User: The target is a bacterial YcfA family protein: MPKKIRELKAILRKAGFICLKDRGKGSHTVWEHPNVEKNVILSGKDGRDAQRYQEKRVEEAVKEAKKNEQS

The starting binder is a nanobody: QVQLVETGGGLVQPGGSLRLSCTASGFTVSNFWMNWVRQAPGKGLEWLSSILKSAGYKTYADSVKGRFTISRDNAKNTLYLQMNSLQPDDTAVYFCARSLMRRGVLILAYWGQGTQVTVSS

Structure prediction before any mutation:
């Protein structure tokens, strides 16, 4: 079953991402992590089902964050 | 190789101002979370300020909030700390440092040599 947008945000927050207030437009949020080069952008209200591309992007970003801890 | 060089320290009277510079080579400062920290004589390291990759996102320790301003010039690959209303207890060696996060903890991975700031009458 698809995750909710709020669950993706929780995953990012737990992985050390910070939500950049006032950088998103509408329901967009922008997430930054010191170990991840490109920011993660999530669209949609917290209660909406995430789309597959959003789940994949979050998974990839969290993996990148952990991979670069070994630097 | 990664190198950070701090400059702009010196002797200043209480109430005065200084601007510190940190010039980076071997990496692009706008791609990393960058920090200022200081070490007063006989004390441990004190974190002062961070700037995220998104330059509008800056944080400050309570001890310097309102007096110090972090900024950067991406074209010059340089980080700045504007210090106003300096007091004797701001006397320290000031360092810039590049962040890394490990297991949810922010650590400072690379450091400059530091620049001495002395605030005295």
């Amino acid at each position: 079953m698809p995750k909710k947008i709020r669950e993706l945000k929780a995953i990012l927050r737990k992985a050390g991402f910070i939500c950049l207030k006032d950088r998103g437009k509408g329901s967009h949020t922008v997430w930054e992590h010191p170990n991840v080069e490109k920011n993660v952008i999530l669209s949609g209200k917290d209660g909406r089902d995430a789309q597959r591309y959003q789940e994949k992007r979050v998974e990839e970003a969290v993996k990148e964050a952990k991979k670069n801890e070994q630097s | 190789q990664v190198q950070l060089v701090e400059t702009g320290g010196g002797l200043v009277q209480p109430g005065g101002s200084l601007r510190l510079s940190c010039t980076a080579s071997g990496f692009t400062v706008s791609n990393f979370w960058m920090n200022w920290v200081r070490q007063a004589p006989g004390k441990g390291l004190e974190w002062l300020s961070s700037i995220l990759k998104s330059a509008g996102y800056k944080t400050y320790a309570d001890s310097v909030k309102g007096r110090f301003t972090i900024s950067r010039d991406n074209a010059k690959n340089t980080l700045y700390l504007q210090m106003n209303s300096l007091q004797p207890d701001d006397t320290a060696v000031y360092f810039c440092a590049r962040s890394l996060m490990r297991r949810g903890v922010l650590i400072l991975a690379y450091w400059g040599q530091g620049t001495q700031v002395t605030v005295s009458s």

How does it sit on the target?

Model: All structures and outcomes here are computed predictions, not measurements. Numbering is sequential along each chain.

In CDR1, W33 lies against target I18, E32, H33 and P34. In CDR2, K53 and S54 hydrogen-bond to target E32, a strand residue, while Y57 covers the target loop around L20. CDR3 reaches target G16, P34, N35 and E69.

User: What about changing the binder's A to G at position 55 and S to D at position 99?

Model: This mutant ranks lower than the incumbent, the best design so far, here the starting one. It has no reliable placement. Neither original residue steadily touches the target, so contacts don't explain the drop.

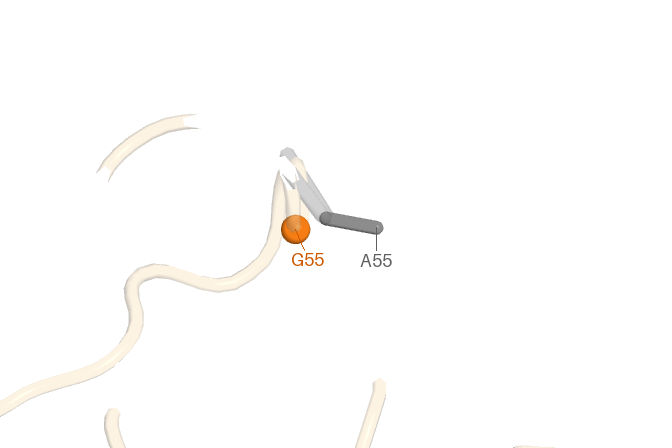
A to G at position 55, with the old side chain gray, the new orange, and no target residues (blue elsewhere) near enough to draw. In every panel, a dashed line is a polar contact in that particular model; only those that persist from model to model count as bonds in the text.

User: W to Y at position 33, with A to F at position 55?

Model: The pair ranks lower, and its position on the target is uncertain. W33 both packs and hydrogen-bonds to target E32, a geometry tyrosine may not reproduce. Added bulk at 55 could also interfere.

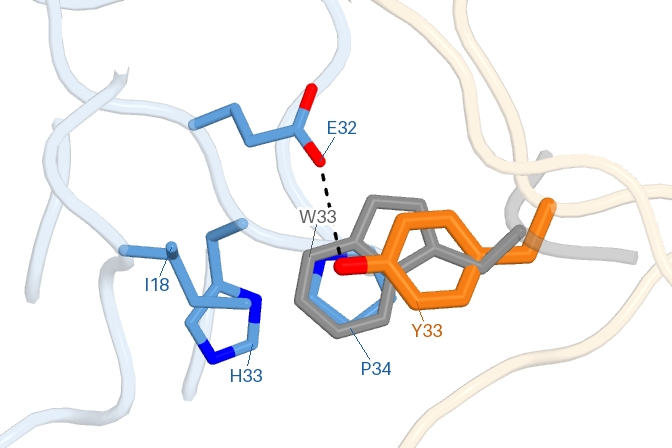
W to Y at position 33, beside target I18, E32, H33 and P34.

User: K to H at position 53 and R to F at position 103?

Model: That ranks lower, with no clear docking. K53 hydrogen-bonds to the backbone of target H33, V36 and E37, which the shorter histidine may not reach. R103 bonds to target E69 through its own backbone, so its side chain's role is less clear.

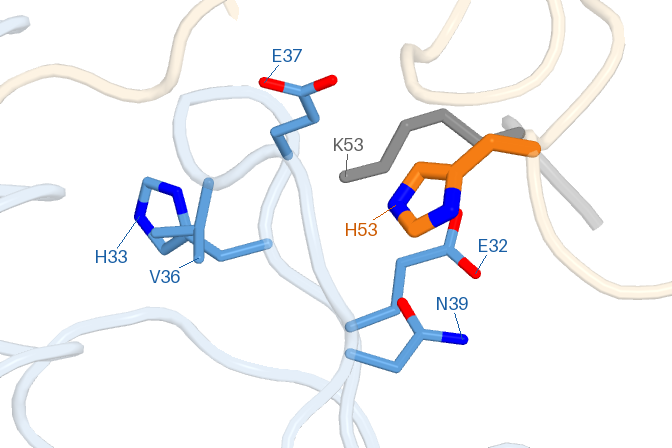
K to H at position 53, near target E32, H33, V36 and E37.

User: K to G at position 53 and A to F at position 55?

Model: The mutant ranks lower and cannot be placed reliably. Glycine removes both the chain lying along target E32 and the amine suited to backbone carbonyls, though F55 may share the blame.

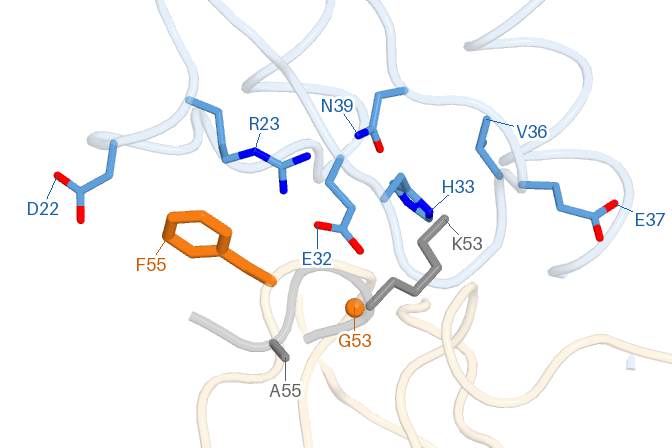
K to G at position 53 and A to F at position 55, with target R23, E32 and E37.

User: W to M at position 33 and K to T at position 53?

Model: Together they rank lower, leaving the interface unresolved. Both original residues meet target E32. Methionine lacks the ring and its hydrogen-bond donor, and threonine lacks lysine's reach and charge, so either could be responsible.

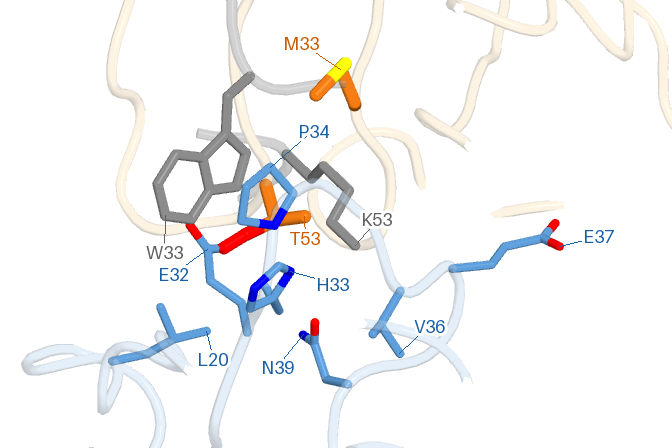
W to M at position 33 and K to T at position 53, around target E32, P34 and E37.

User: W to S at position 33 and L to Y at position 52?

Model: This ranks lower, with no dependable arrangement. Serine probably leaves target I18 and P34 uncovered. L52 only grazes target L20 and E32, and its replacement's effect can't be separated.

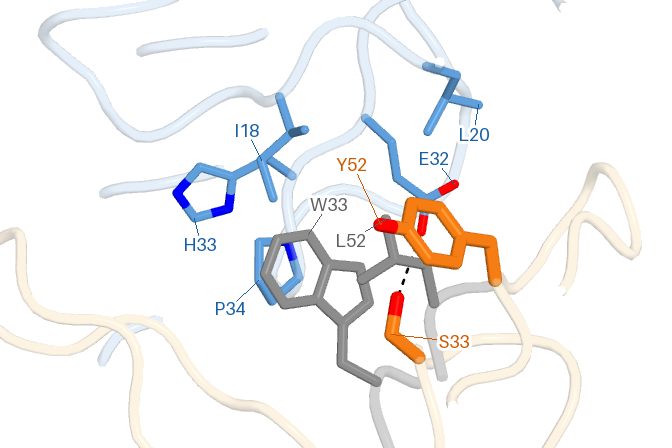
W to S at position 33 and L to Y at position 52, near target I18, L20, E32 and P34.

User: W to M at position 33 and L to R at position 100?

Model: It ranks lower, and its docking is uncertain. Flexible methionine may be a poor substitute for tryptophan's flat face, while arginine adds charge where L100 brushes target N35 and the C-terminal stretch.

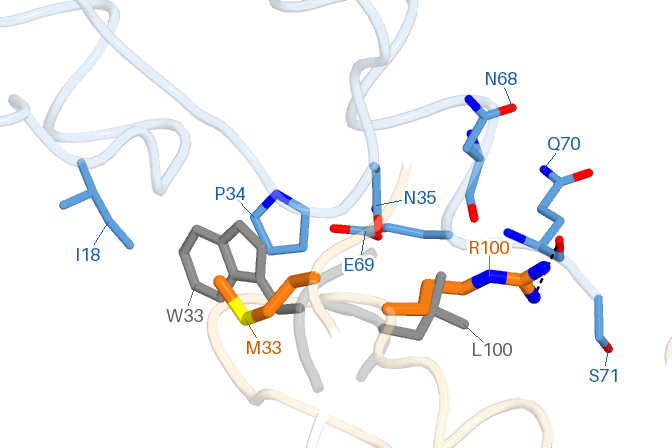
W to M at position 33 and L to R at position 100, with target I18, P34, N35 and E69.

User: L to F at position 52 and R to N at position 102?

Model: This one ranks about level, so the incumbent stays. F52 gains packing against target I18, while N102 only skims target E69 and Q70, losing arginine's hydrogen bond to the E69 backbone. K53 trades its bond to target H33 for one to N39. Gains and losses may cancel, or each may be small.

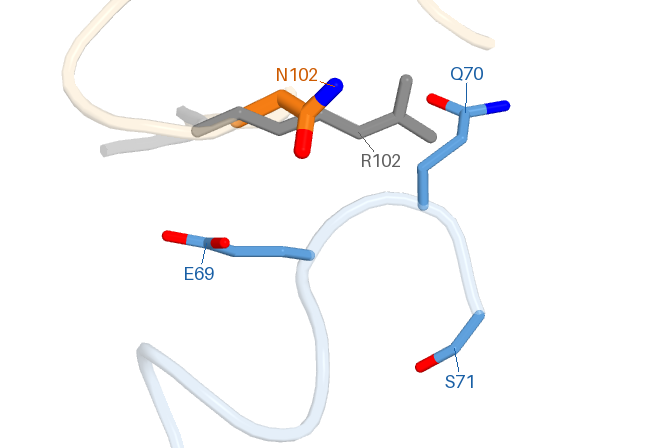
R to N at position 102, beside target E69, Q70 and S71.

User: K to A at position 53 and R to G at position 103?

Model: The result ranks lower and lacks a trustworthy placement. Alanine's side chain cannot hydrogen-bond to target V36 or E37, and glycine may loosen the CDR3 backbone that meets target E69.

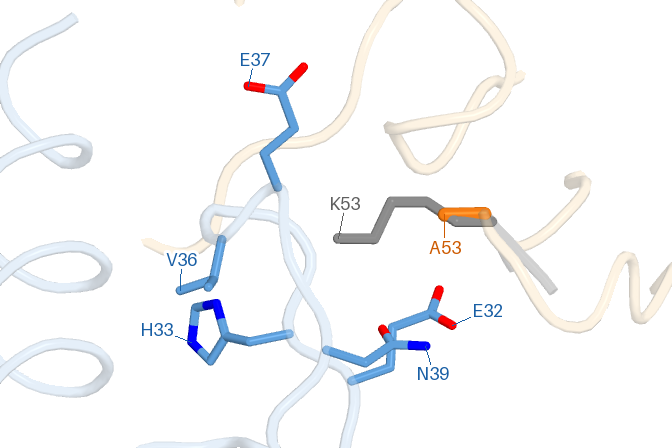
K to A at position 53, facing target E32, V36 and E37.

User: W to F at position 33 and G to Y at position 56?

Model: These rank lower, with the interface undefined. Phenylalanine stays aromatic but cannot donate W33's hydrogen bond to target E32. G56 has no steady contact, though replacing it could strain CDR2.

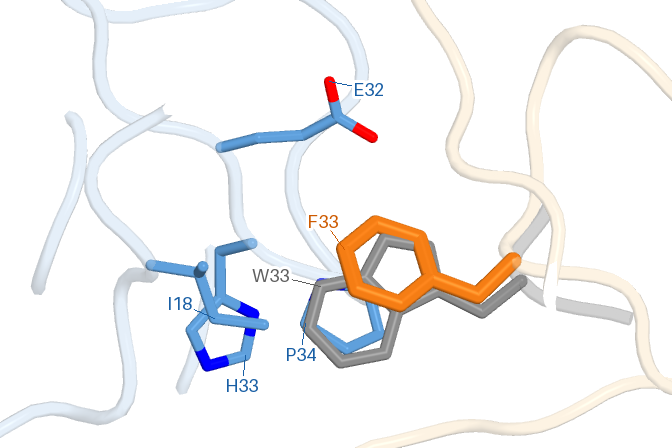
W to F at position 33, against target I18, E32 and P34.

User: W to Y at position 33 and R to I at position 102?

Model: The combination ranks lower and finds no clear position. Tyrosine may cover the patch around target P34 less well, and isoleucine's side chain cannot replace R102's bond to the target E69 backbone.

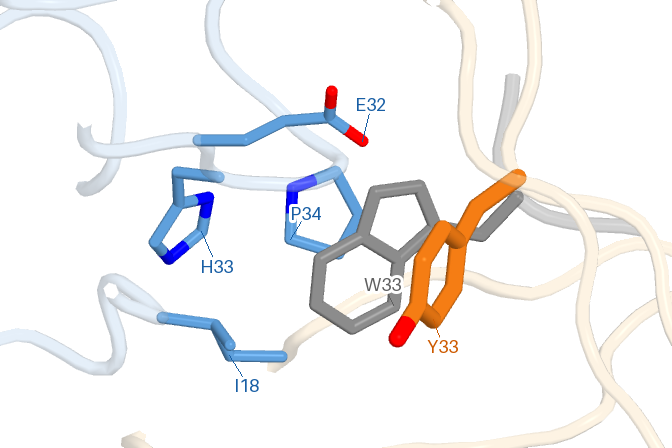
W to Y at position 33, among target I18, E32, H33 and P34.

User: K to Y at position 53 and S to D at position 54?

Model: This mutant ranks lower, with no reliable docking. Both original residues hydrogen-bond to target E32. Removing a positive charge and adding a negative one beside that glutamate plausibly causes repulsion.

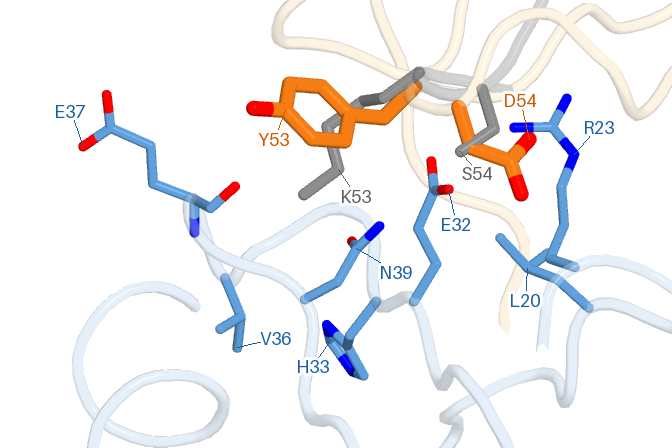
K to Y at position 53 and S to D at position 54, laid onto the earlier design's pose near target E32, E37 and N39.

User: Y to R at position 57 and L to Y at position 106?

Model: They rank lower, and the placement becomes doubtful. Arginine removes the ring resting on target L20, K21 and R23 and may repel the latter two. Tyrosine might crowd target P34, which L106 touches.

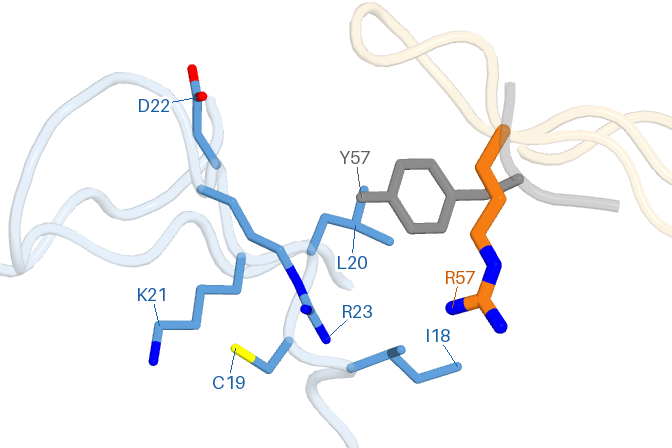
Y to R at position 57, beside target L20, K21 and R23.

User: W to I at position 33 and M to Q at position 101?

Model: That pair ranks lower, without a well-defined complex. W33 and M101 both lie against target H33 and P34, and a smaller branched residue and a polar amide probably cover them poorly.

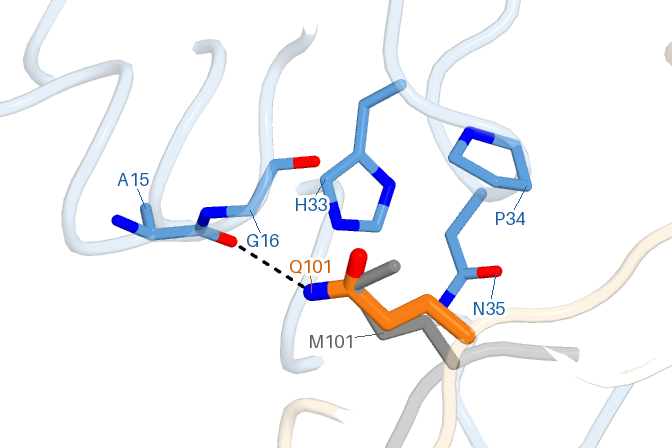
M to Q at position 101, near target G16, H33, P34 and N35.

User: F to R at position 32 and Y to F at position 57?

Model: This mutant ranks far higher and becomes the incumbent. The binder's F32 has no steady contact, whereas R32 forms a salt bridge from CDR1 to target E37. F57 still rests against target L20 and R23 but loses tyrosine's hydrogen bond to the target K21 backbone. K53 swaps its bond to target H33 for one to N39. The new charge pair is a plausible cause, but neither substitution is tested alone.

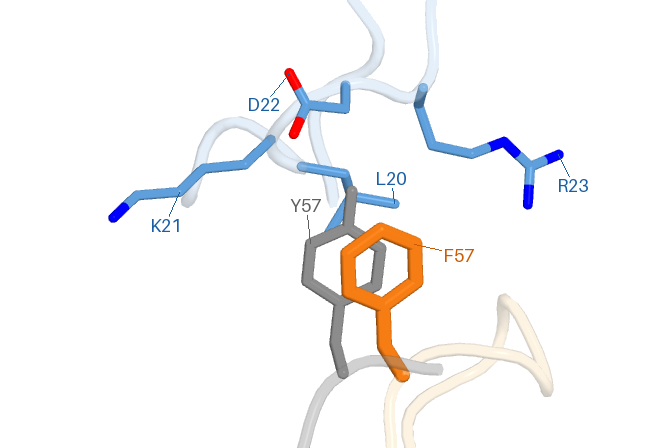
Y to F at position 57, alongside target L20, K21 and R23.

User: From there, K to G at position 53 and F to Y at position 57?

Model: It ranks far lower and cannot be positioned with confidence. Y57 docks in the starting design, so suspicion falls on losing K53's bonds to target V36, E37 and N39, although the reversal may contribute.

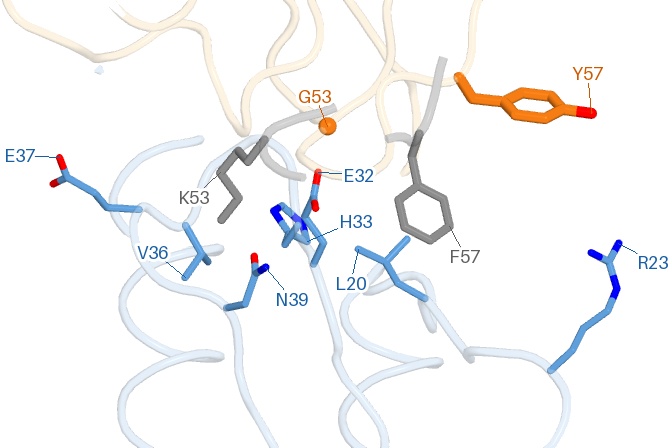
K to G at position 53 and F to Y at position 57, with target L20, R23, E32 and N39.

User: M to N at position 101 and Y to E at position 110?

Model: Far lower is where this ranks, with its docking unresolved. In the incumbent's CDR3, M101 lies against target G16, H33 and P34, and Y110 touches target S71 and bonds to its backbone. Smaller polar residues may lose that packing, and glutamate may be repelled by the target's acidic end.

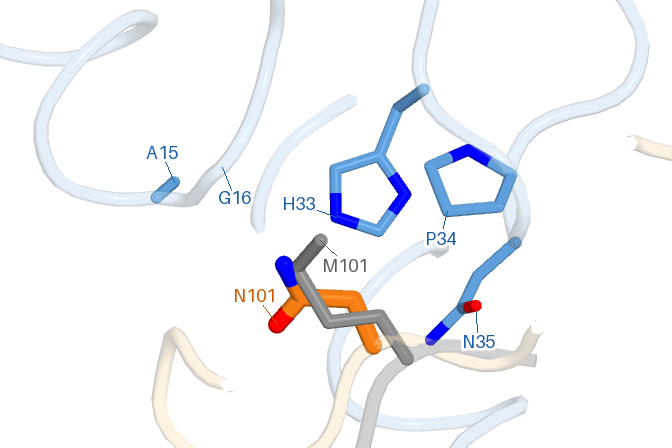
M to N at position 101, beside target G16, H33 and P34.

User: A to E at position 55 and S to T at position 99?

Model: The pair ranks higher and is carried forward. Unlike A55, E55 engages the target, through a backbone hydrogen bond to R23. Their opposite charges might help, though no salt bridge appears. With its extra methyl, T99 sits against target P34, which S99 only brushes. Meanwhile, M101 and L106 lose their P34 packing, and binder N31 gains contact with target E37. The credit can't be divided between the substitutions.

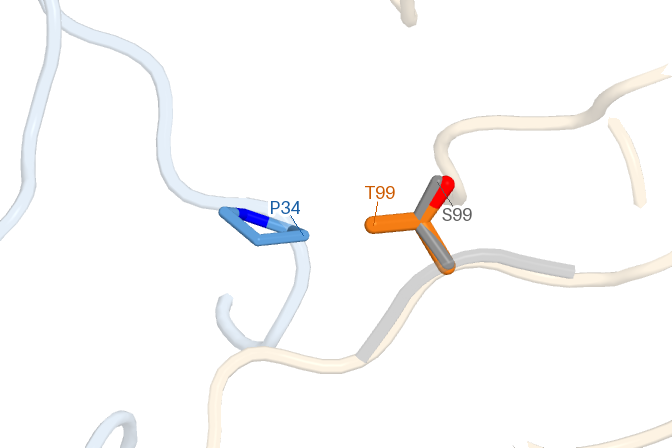
S to T at position 99, next to target P34.

User: K to G at position 53 and R to I at position 102?

Model: This ranks far lower than the new incumbent, with no dependable placement. It removes the donors reaching target V36, E37 and N39 from CDR2 and target E69 from position 102. Since the N102 mutant holds level, the lysine seems the costlier loss.

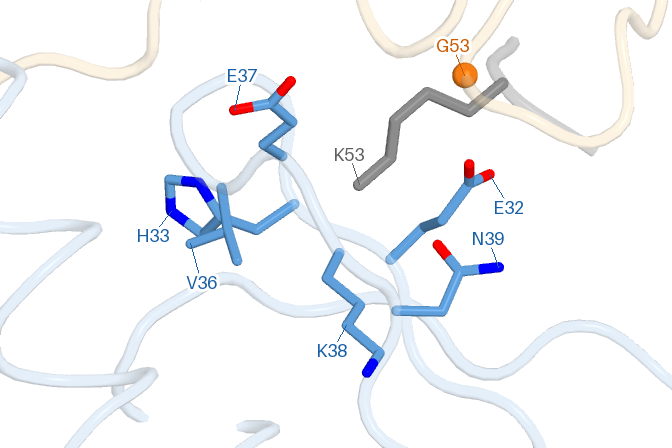
K to G at position 53, near target E32, V36, E37 and N39.

User: Which design is best overall?

Model: The one with F to R at position 32, A to E at position 55, Y to F at position 57 and S to T at position 99. It ranks far higher than the start, and its predicted interface is moderately confident.

Its sequence is: QVQLVETGGGLVQPGGSLRLSCTASGFTVSNRWMNWVRQAPGKGLEWLSSILKSEGFKTYADSVKGRFTISRDNAKNTLYLQMNSLQPDDTAVYFCARTLMRRGVLILAYWGQGTQVTVSS

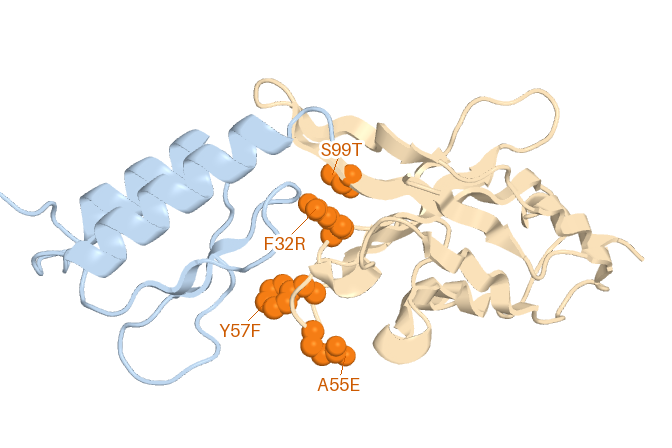
The final complex, with the target pale blue, the binder pale orange and side chains differing from the start as orange spheres.

User: What does this target want from a binder?

Model: The predictions favor a core around target E32: tryptophan at 33 for broad packing and a hydrogen bond, lysine at 53 as a long positive donor, and small, polar serine at 54. Around it, they favor a positive residue at 32 facing target E37, a phenyl ring at 57 against target L20 and R23, glutamate at 55 near R23, and threonine at 99 against target P34. M101 and Y110 add packing from CDR3.

They disfavor replacing W33 or K53, since every such mutant ranks lower. More tentatively, they argue against an acid at 54, a positive charge at 57 and polar amides at 101. Because all substitutions come in pairs, each single-position preference remains an inference.